Substitutions in a minibinder against a lipoyl-binding domain

Target, a lipoyl-binding domain-containing protein from Lactobacillales: MQKEVLFPKLSEKIENGVVISLRKEIGEEIHKGEVLYEVETDKAVHEIESTDCGTVLEFKVEEGDTVTVGDVIGTIDEDGVDKNGCKN

Starting binder, 90 residues: GPEEALEALKAKVREEFKKIKEELKEQREELTEEELNEKRELLLDLLRQMVKMPGGKAFAKEKKDTHIGLLVEIHKAMDEYEARMAAANQ

Predicted complex (target, then binder):
């Protein structure tokens, strides 16, 4: 099952940010709670943790890109990952 | 050529990171919000230059933790500045 990863609403005042780091490579596993990417806003650097376990299939952004709340960052394949106890 | 352009960019990045790191260490409380924002924007611009430069993504990956660390410290300094300004307005 492929799932889109969206840039989340970090707070009421944050609408956009700059992607400063993609912490995973295509084909790499990601676990719940691992940092998937980092975004800089005018308020802070934010570490964006995955809410899911899976394999990174695609990033639709590059480091340096501006993203807005709701933009697709990439996609994760959740198939074949042990969801019960989802390990790091 | 392209090899010389990449090495020039690497040298510029190293120099700017060193300058920002030293200023944040030695002059932290003297830096204004405007000066801190200029450093923040310079760091973002350097990231974009590295990503755009052929061969530059590998260097950006090598410098990623330092780059992010400087951005984090700039934001901390901005928070401290805002706290000082709020206290001064009491």
């Amino acid at each position: 099952m492929q799932k889109e990863v969206l840039f989340p609403k970090l707070s009421e005042k944050i609408e956009n940010g700059v992607v400063i780091s993609l912490r995973k490579e295509i084909g790499e596993e990601i676990h719940k709670g691992e940092v998937l990417y980092e975004v800089e806003t005018d308020k802070a650097v934010h570490e964006i943790e995955s809410t899911d376990c899976g394999t990174v299939l695609e990033f639709k952004v590059e480091e340096g890109d501006t993203v807005t709340v709701g933009d697709v960052i990439g996609t994760i394949d959740e198939d074949g990952v042990d969801k019960n106890g989802c390990k790091n | 050529g392209p090899e010389e352009a990449l090495e020039a960019l690497k040298a510029k990045v190293r120099e700017e990171f060193k300058k920002i790191k030293e200023e944040l260490k030695e002059q932290r409380e003297e830096l204004t919000e405007e000066e801190l924002n200029e450093k923040r924007e310079l760091l973002l611009d350097l990231l974009r230059q590295m990503v755009k430069m052929p061969g530059g993504k590998a260097f950006a990956k090598e410098k990623k933790d330092t780059h992010i660390g400087l951005l984090v410290e700039i934001h901390k300094a901005m928070d401290e500045y805002e706290a000082r300004m709020a206290a001064a307005n009491q």

The site was an acidic face of the target's strands and loops, with nonpolar side chains at V18, I20 and V45. From the binder's second helix, R40 paired with target E40, L44, L47 and V51 packed against the surface, and R48 hydrogen-bonded to the backbone of target G64. From the third helix, K57, K61, K64 and D65 formed salt bridges with target E62, E25, E63 and R23, respectively, while I68, L71, V72 and H75 extended the interface toward the target's T41–V45 turn.

All structures and binding effects described here were computed, not measured. Each step made substitutions in the reference, meaning the best binder up to that point, and was judged against it.

Step 1 combined R40H, L44Y, D65Q and I68L. The predicted consequence was greatly weakened binding, and the variant could not be placed reliably on the target. In the reference, R40 and D65 had paired with target E40 and R23, L44 had rested on target V18 and E40, and I68 on target I20. Removing two charge pairs while reshaping two packing residues offered several possible causes, none separable from the others.

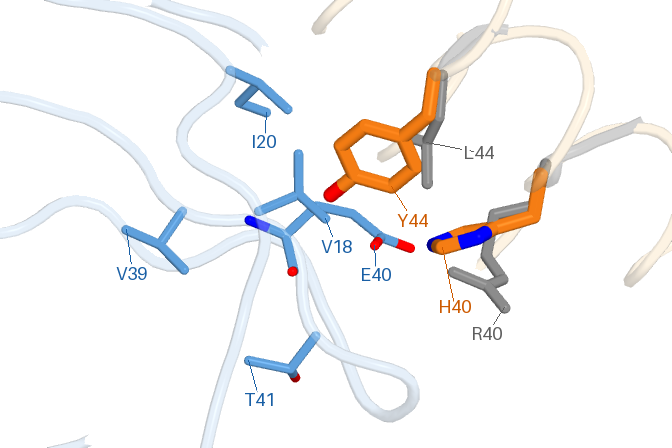
L44Y and R40H overlaid on the reference pose near target V18, I20 and E40, with old side chains in gray, new ones in orange and target residues in blue. The close-ups each come from a single predicted structure, whose polar contacts are dashed; the text follows the consensus of the predictions, so the two can differ.

Step 2 tested H75N alone. Per the model, it probably impaired recognition of the target severely, leaving no dependable pose. H75 had lain against target E40, D42, K43 and A44, hydrogen-bonding to E40 and to the backbone of the turn. Asparagine can also form hydrogen bonds, but it is smaller and lacks a ring, so polarity alone appeared insufficient here.

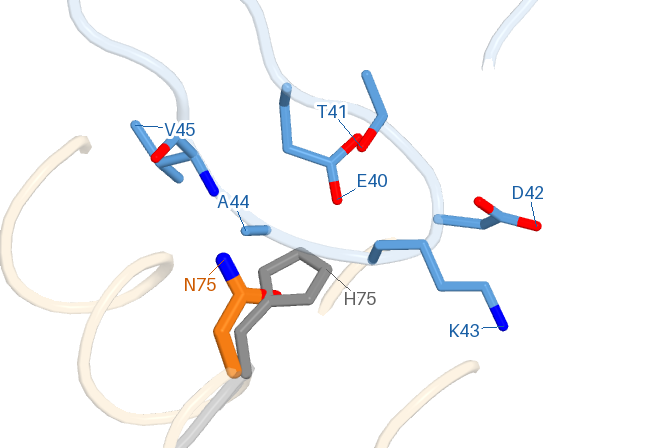
H75N overlaid on the reference pose beside target residues E40 to V45.

Step 3 introduced R40K, L44V, V51T and D65F, which likely made the binder looser than the reference. K40 kept the salt bridge to target E40, and T51 touched target E62 and hydrogen-bonded to the E63 backbone. However, the shorter V44 reached only target V18, and F65 gave up the bridge to target R23 without finding a steady partner. Binder I68 also lost target I20, and K64 and H75 lost hydrogen bonds to target S21 and A44, so the cost may have been spread across both helices.

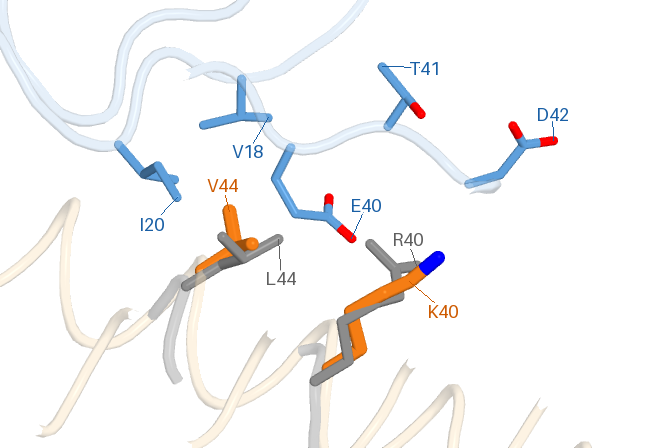
R40K and L44V with target V18, I20, E40 and D42.

Step 4 made L47V, and this variant was expected to lose much of its affinity. Leucine had spanned target I20, E63 and G64, whereas valine touched only E63. Binder I68 again lost target I20, and K64 and H75 lost hydrogen bonds to target S21 and T41. Leucine's extra reach thus seemed to help seat the neighboring helix as well as its own.

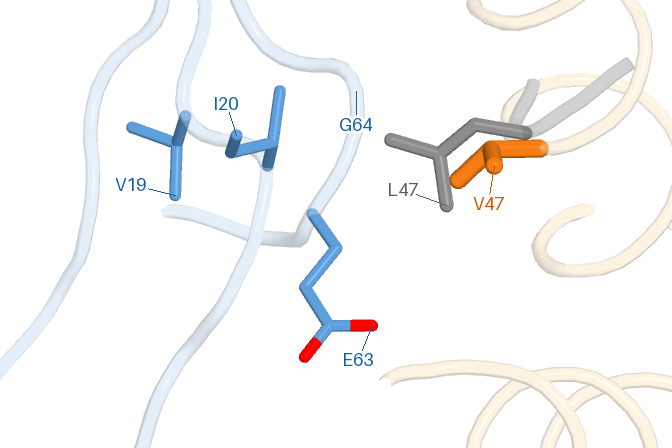
L47V with target V19, I20, E63 and G64.

Step 5 made L71I. Against the target, this form was predicted to perform better than the reference. Isoleucine retained the packing on target I20 and E40 and added V45, while binder V51 gained target E62. Hydrogen bonds from K64 to target S21 and from H75 to the backbone of target T41 and A44 were lost. Since the two isomers differ only in branching, a closer nonpolar fit probably outweighed those losses. The L71I variant became the reference.

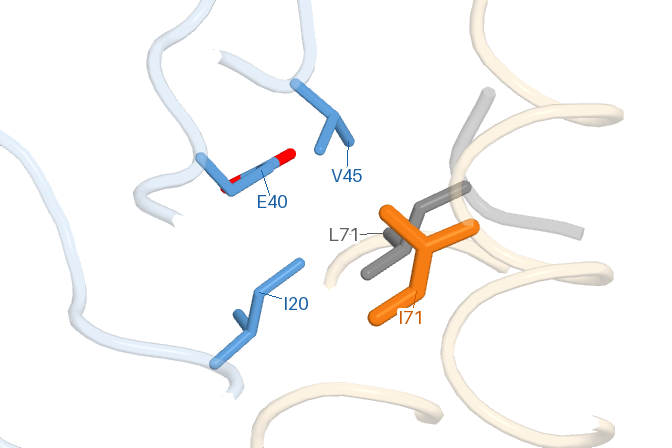
L71I with target I20, E40 and V45.

Step 6 tested R48I, which performed far worse than the new reference in the calculations. In that reference, R48 packed on target G64 and hydrogen-bonded to both its backbone and target T66. Isoleucine kept the packing, but its side chain cannot donate hydrogen bonds. The arginine's polar tip was therefore the likely source of its value.

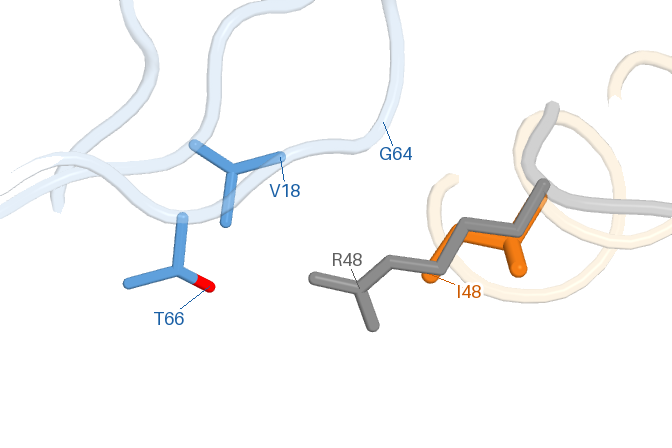
R48I with target V18, G64 and T66.

Step 7 combined R40H, R48Y, V51I and K61H. The result was a large predicted weakening of binding, with no trustworthy arrangement of the complex. Mostly neutral histidines replaced the partners of target E40 and E25, tyrosine replaced the arginine at target G64 and T66, and a larger side chain took the place of the valine on target E62 and E63. Losing three positive charges plausibly suited this acidic surface poorly.

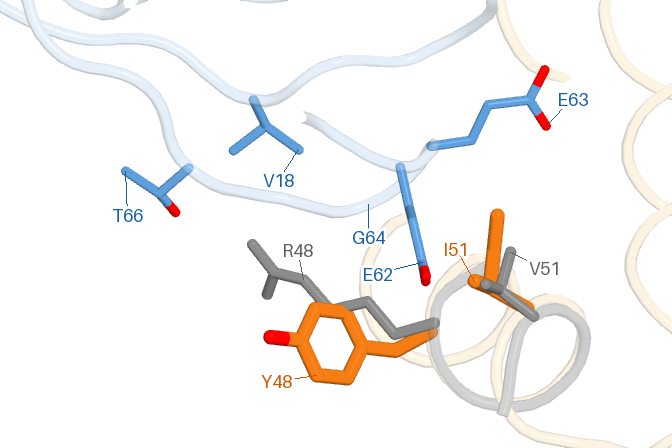
V51I and R48Y with target E62, E63, G64 and T66.

Step 8 introduced L47K, R48L, K57N and I68D. According to the model, recognition was probably badly impaired, and the binder's position was uncertain. L47 and I68 had both packed on target I20, which charged replacements would be expected to cover poorly. The variant also lacked the R48 side chain that bonded to target G64 and T66, and the K57 charge that met target E62.

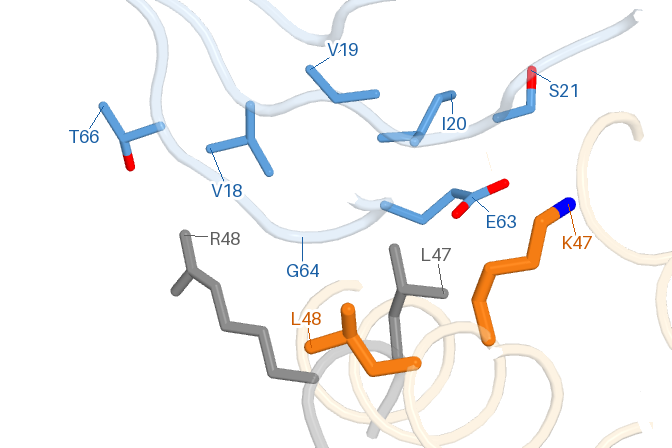
L47K and R48L with target I20, E63, G64 and T66.

Step 9 made R48I, V51I, I68V and H75S, likely giving a much looser binder, for which no reliable pose emerged. Serine could hardly fill the space that H75 had occupied at target E40, K43 and A44, and valine shortened the side chain facing target I20 and S21. Because R48I had been costly by itself, the contributions of the other three remained unresolved.

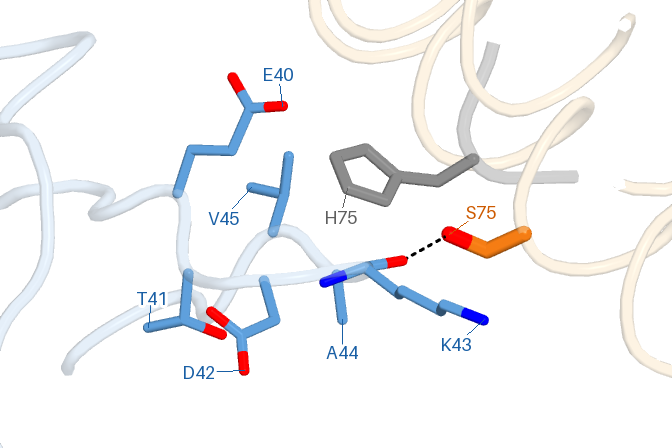
H75S beside target residues E40 to V45.

Step 10 combined R40E, R48M, K64D and I68L. Predicted affinity fell sharply, and the complex was not modelled with confidence. Binder R40 had paired with target E40, and K64 had paired with target E63 while bonding to the L22 backbone. Both reversals would turn attraction into repulsion, although the accompanying changes at binder positions 48 and 68 prevented assigning the loss to charge alone.

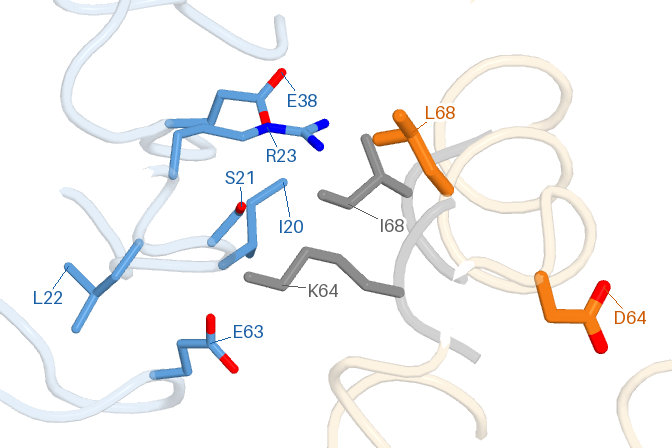
I68L and K64D overlaid on the reference pose near target I20, S21, L22, R23 and E63.

Step 11 introduced R48L, V51A, K57E and I68N. This form was computed to perform far worse than the reference and had no well-defined pose. K57E would set an acid opposite target E62, V51A trimmed the side chain that packed on target E62 and E63, and I68N put a polar group where isoleucine had covered target I20. The hydrogen-bonding tip of R48 was again absent.

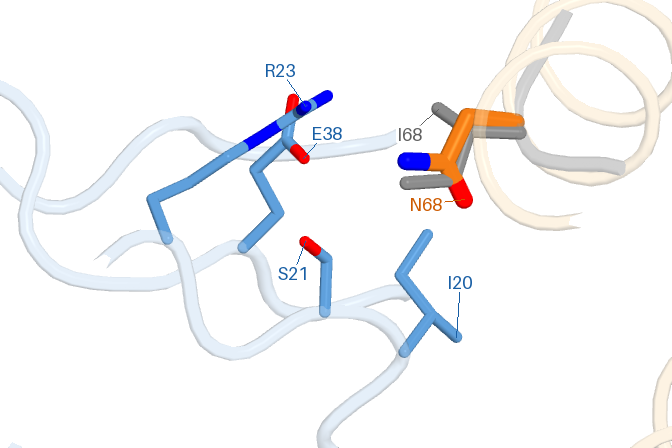
I68N overlaid on the reference pose near target I20, S21, R23 and E38.

Step 12 tested H75F alone. Its predicted performance was far below that of the reference, with no credible placement on the target. Phenylalanine preserved a flat ring but could not reproduce the histidine's hydrogen bonds to target E40 and the K43 backbone. In this background, a ring without polar anchoring was apparently not enough to hold the turn.

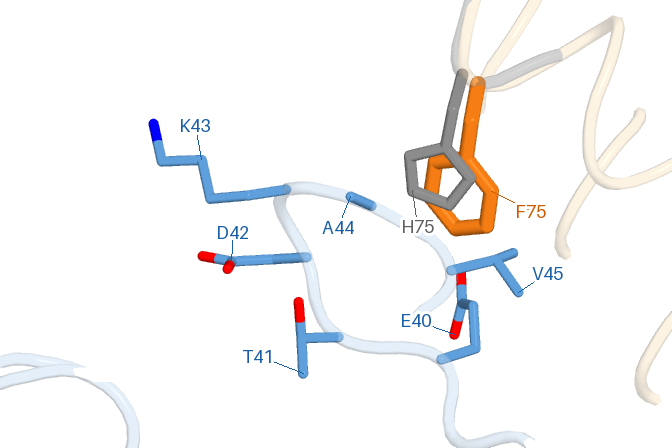
H75F overlaid on the reference pose beside target residues E40 to V45.

Step 13 made R48Q, K57E, I68V and V72A, and binding was predicted to weaken greatly. Q48 retained the hydrogen bond to the target G64 backbone but not the one to T66. E57 had no steady partner in place of target E62, V68 kept target I20 but lost S21, and A72 only grazed target V45. Binder V51 also lost target E62. The large effect may have been the sum of these smaller losses.

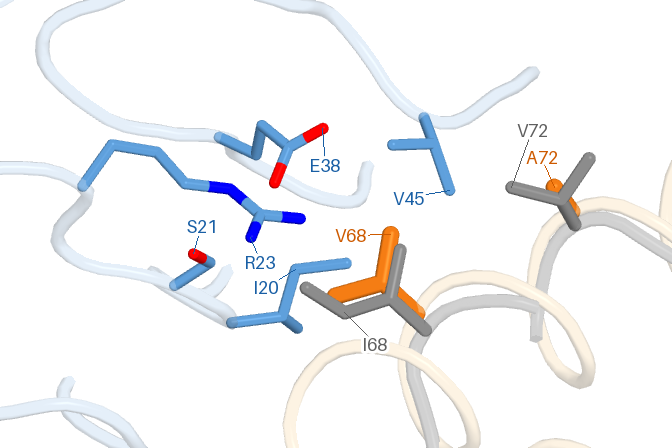
I68V and V72A with target I20, S21 and V45.

Step 14 combined V51H, K57Y, V72M and H75I. The model indicated that recognition was probably much impaired, and it gave no firm pose. Larger side chains replaced the valines facing target E62, E63 and V45, and tyrosine removed the charge paired with target E62. Isoleucine offered neither the ring nor the hydrogen bonds that H75 had presented to the target's turn.

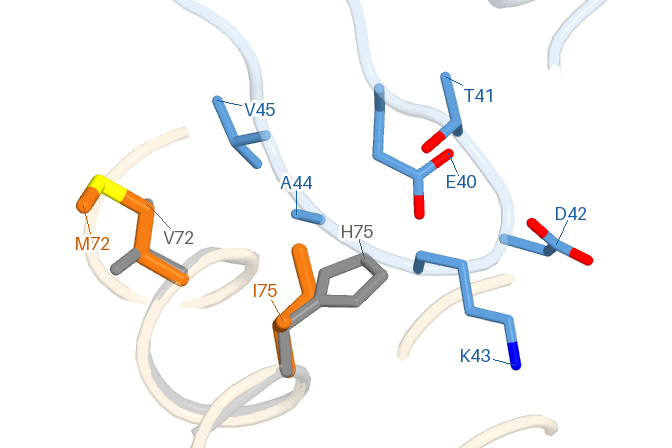
H75I and V72M overlaid on the reference pose beside target residues E40 to V45.

Step 15 introduced R48V, K57R, K64R and I71V, which likely left the binder looser than the reference. R57 and R64 preserved the salt bridges to target E62 and E63, although R64 lay close to the like-charged target R23. V48 lost its hydrogen bonds and scarcely reached target G64, V71 lost target I20, and binder L47 lost target G64. The contacts did not explain why the penalty was smaller than for R48I alone.

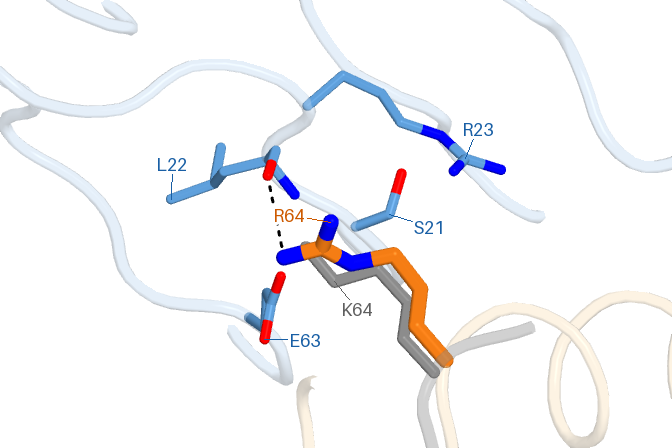
K64R with target S21, L22, R23 and E63.

Step 16 made Q27K, and the variant was expected to keep about the affinity of the reference. Neither residue at this position in the first helix contacted the target steadily. Binder I71 lost its packing on target E40 without evident cost. The substitution was not carried forward.

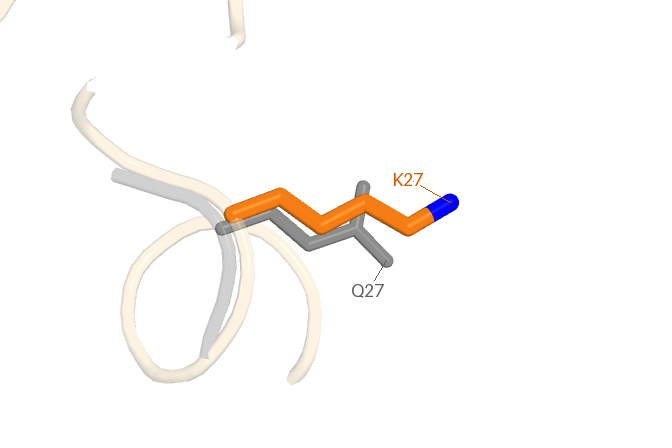
Q27K, with no target residue near enough to be drawn.

Step 17 combined N37E, V72R, H75F and M78R. This form was predicted to perform better than the reference. R72 kept the packing on target V45 and added a salt bridge to target E47. R78, where methionine had made no steady contact, paired with target D42 and bonded to its backbone, while F75 packed on target E40, D42, K43 and A44. Binder R40 traded its packing on target E40 for a bridge to D42 and a bond to the T41 backbone, keeping its bridge to E40. K64 regained its bond to target S21, I71 lost target I20, and the new E37 sat near the like-charged target D42.

Because H75F alone had been strongly unfavorable, the new arginines may have supplied the polar anchoring that phenylalanine lacked, though no variant isolated their effects. All four substitutions entered the reference.

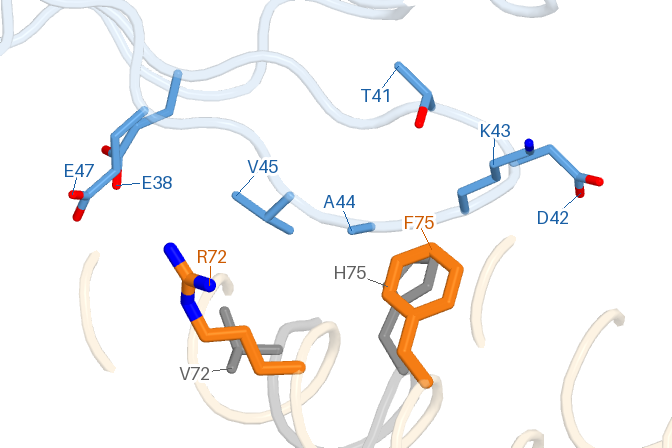
H75F and V72R with target D42, K43, A44, V45 and E47.

Step 18 made L44E, R72V, F75K and R78A. The variant performed far worse than the reference in the model, and its pose could not be established. It removed the arginines paired with target E47 and D42, replaced the ring on the turn with a flexible cation, and put an acid where L44 had covered target V18. The result fitted a role for the arginines but did not separate it from the other changes.

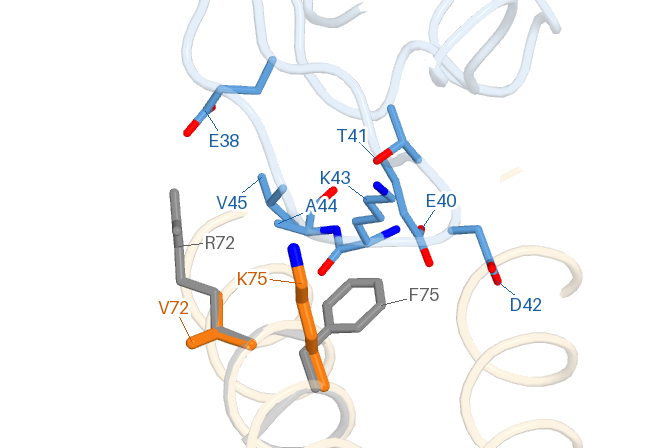
F75K and R72V overlaid on the reference pose near target E40, D42, K43 and V45.

Step 19 introduced R40N, I71E, R72E and R78S. The predicted consequence was much weaker binding, again without a reliable pose. Three arginines that had engaged target E40, D42 and E47 were gone, and the new glutamates would lie near target E40, V45 and E47. Repulsion and the loss of I71's nonpolar packing were both plausible causes.

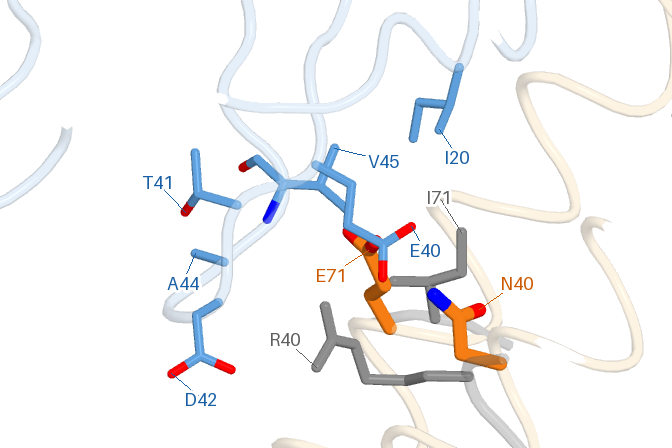
R40N and I71E overlaid on the reference pose near target I20, E40, D42 and V45.

The best design overall was that of step 17, carrying N37E, L71I, V72R, H75F and M78R. Its interface was modelled with confidence, and it was predicted to bind far better than the starting binder.

Final binder: GPEEALEALKAKVREEFKKIKEELKEQREELTEEELEEKRELLLDLLRQMVKMPGGKAFAKEKKDTHIGLIREIFKARDEYEARMAAANQ

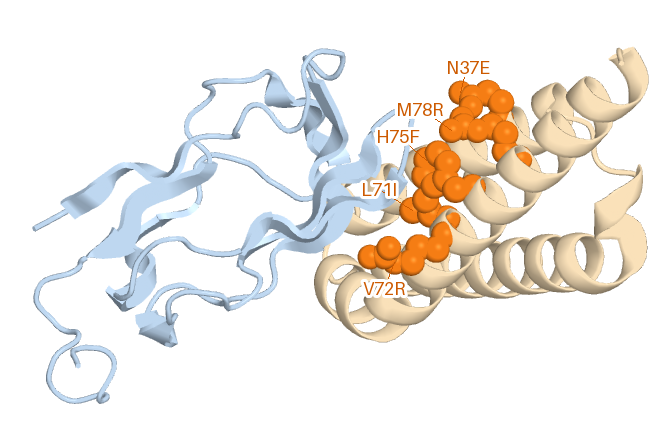
The final complex, with the target in pale blue, the binder in pale orange and side chains that differ from the start as orange spheres.

For this target, the predictions favored a nonpolar center surrounded mainly by positive charge. Single substitutions gave the clearest preferences: leucine over valine at binder position 47, reaching target I20 and E63; arginine over isoleucine at 48, bonding to target G64 and T66; and isoleucine over leucine at 71, against target V45. Binder L44, V51 and I68 completed the packing on target V18, E62/E63 and I20. Position 75 favored a ring against the target's turn, either histidine with its own hydrogen bonds or phenylalanine in the company of R72 and R78.

On the less direct evidence of combined substitutions, the predictions favored binder arginines at 40 and 78 for target E40 and D42 and at 72 for target E47, lysines at 57, 61 and 64 for target E62, E25 and E63, and an acid at 65 for target R23. They disfavored shortening the packing residues or making them charged, replacing the basic partners of the target's carboxylates with acids, and removing the hydrogen bonds at 48 or 75 without other polar support.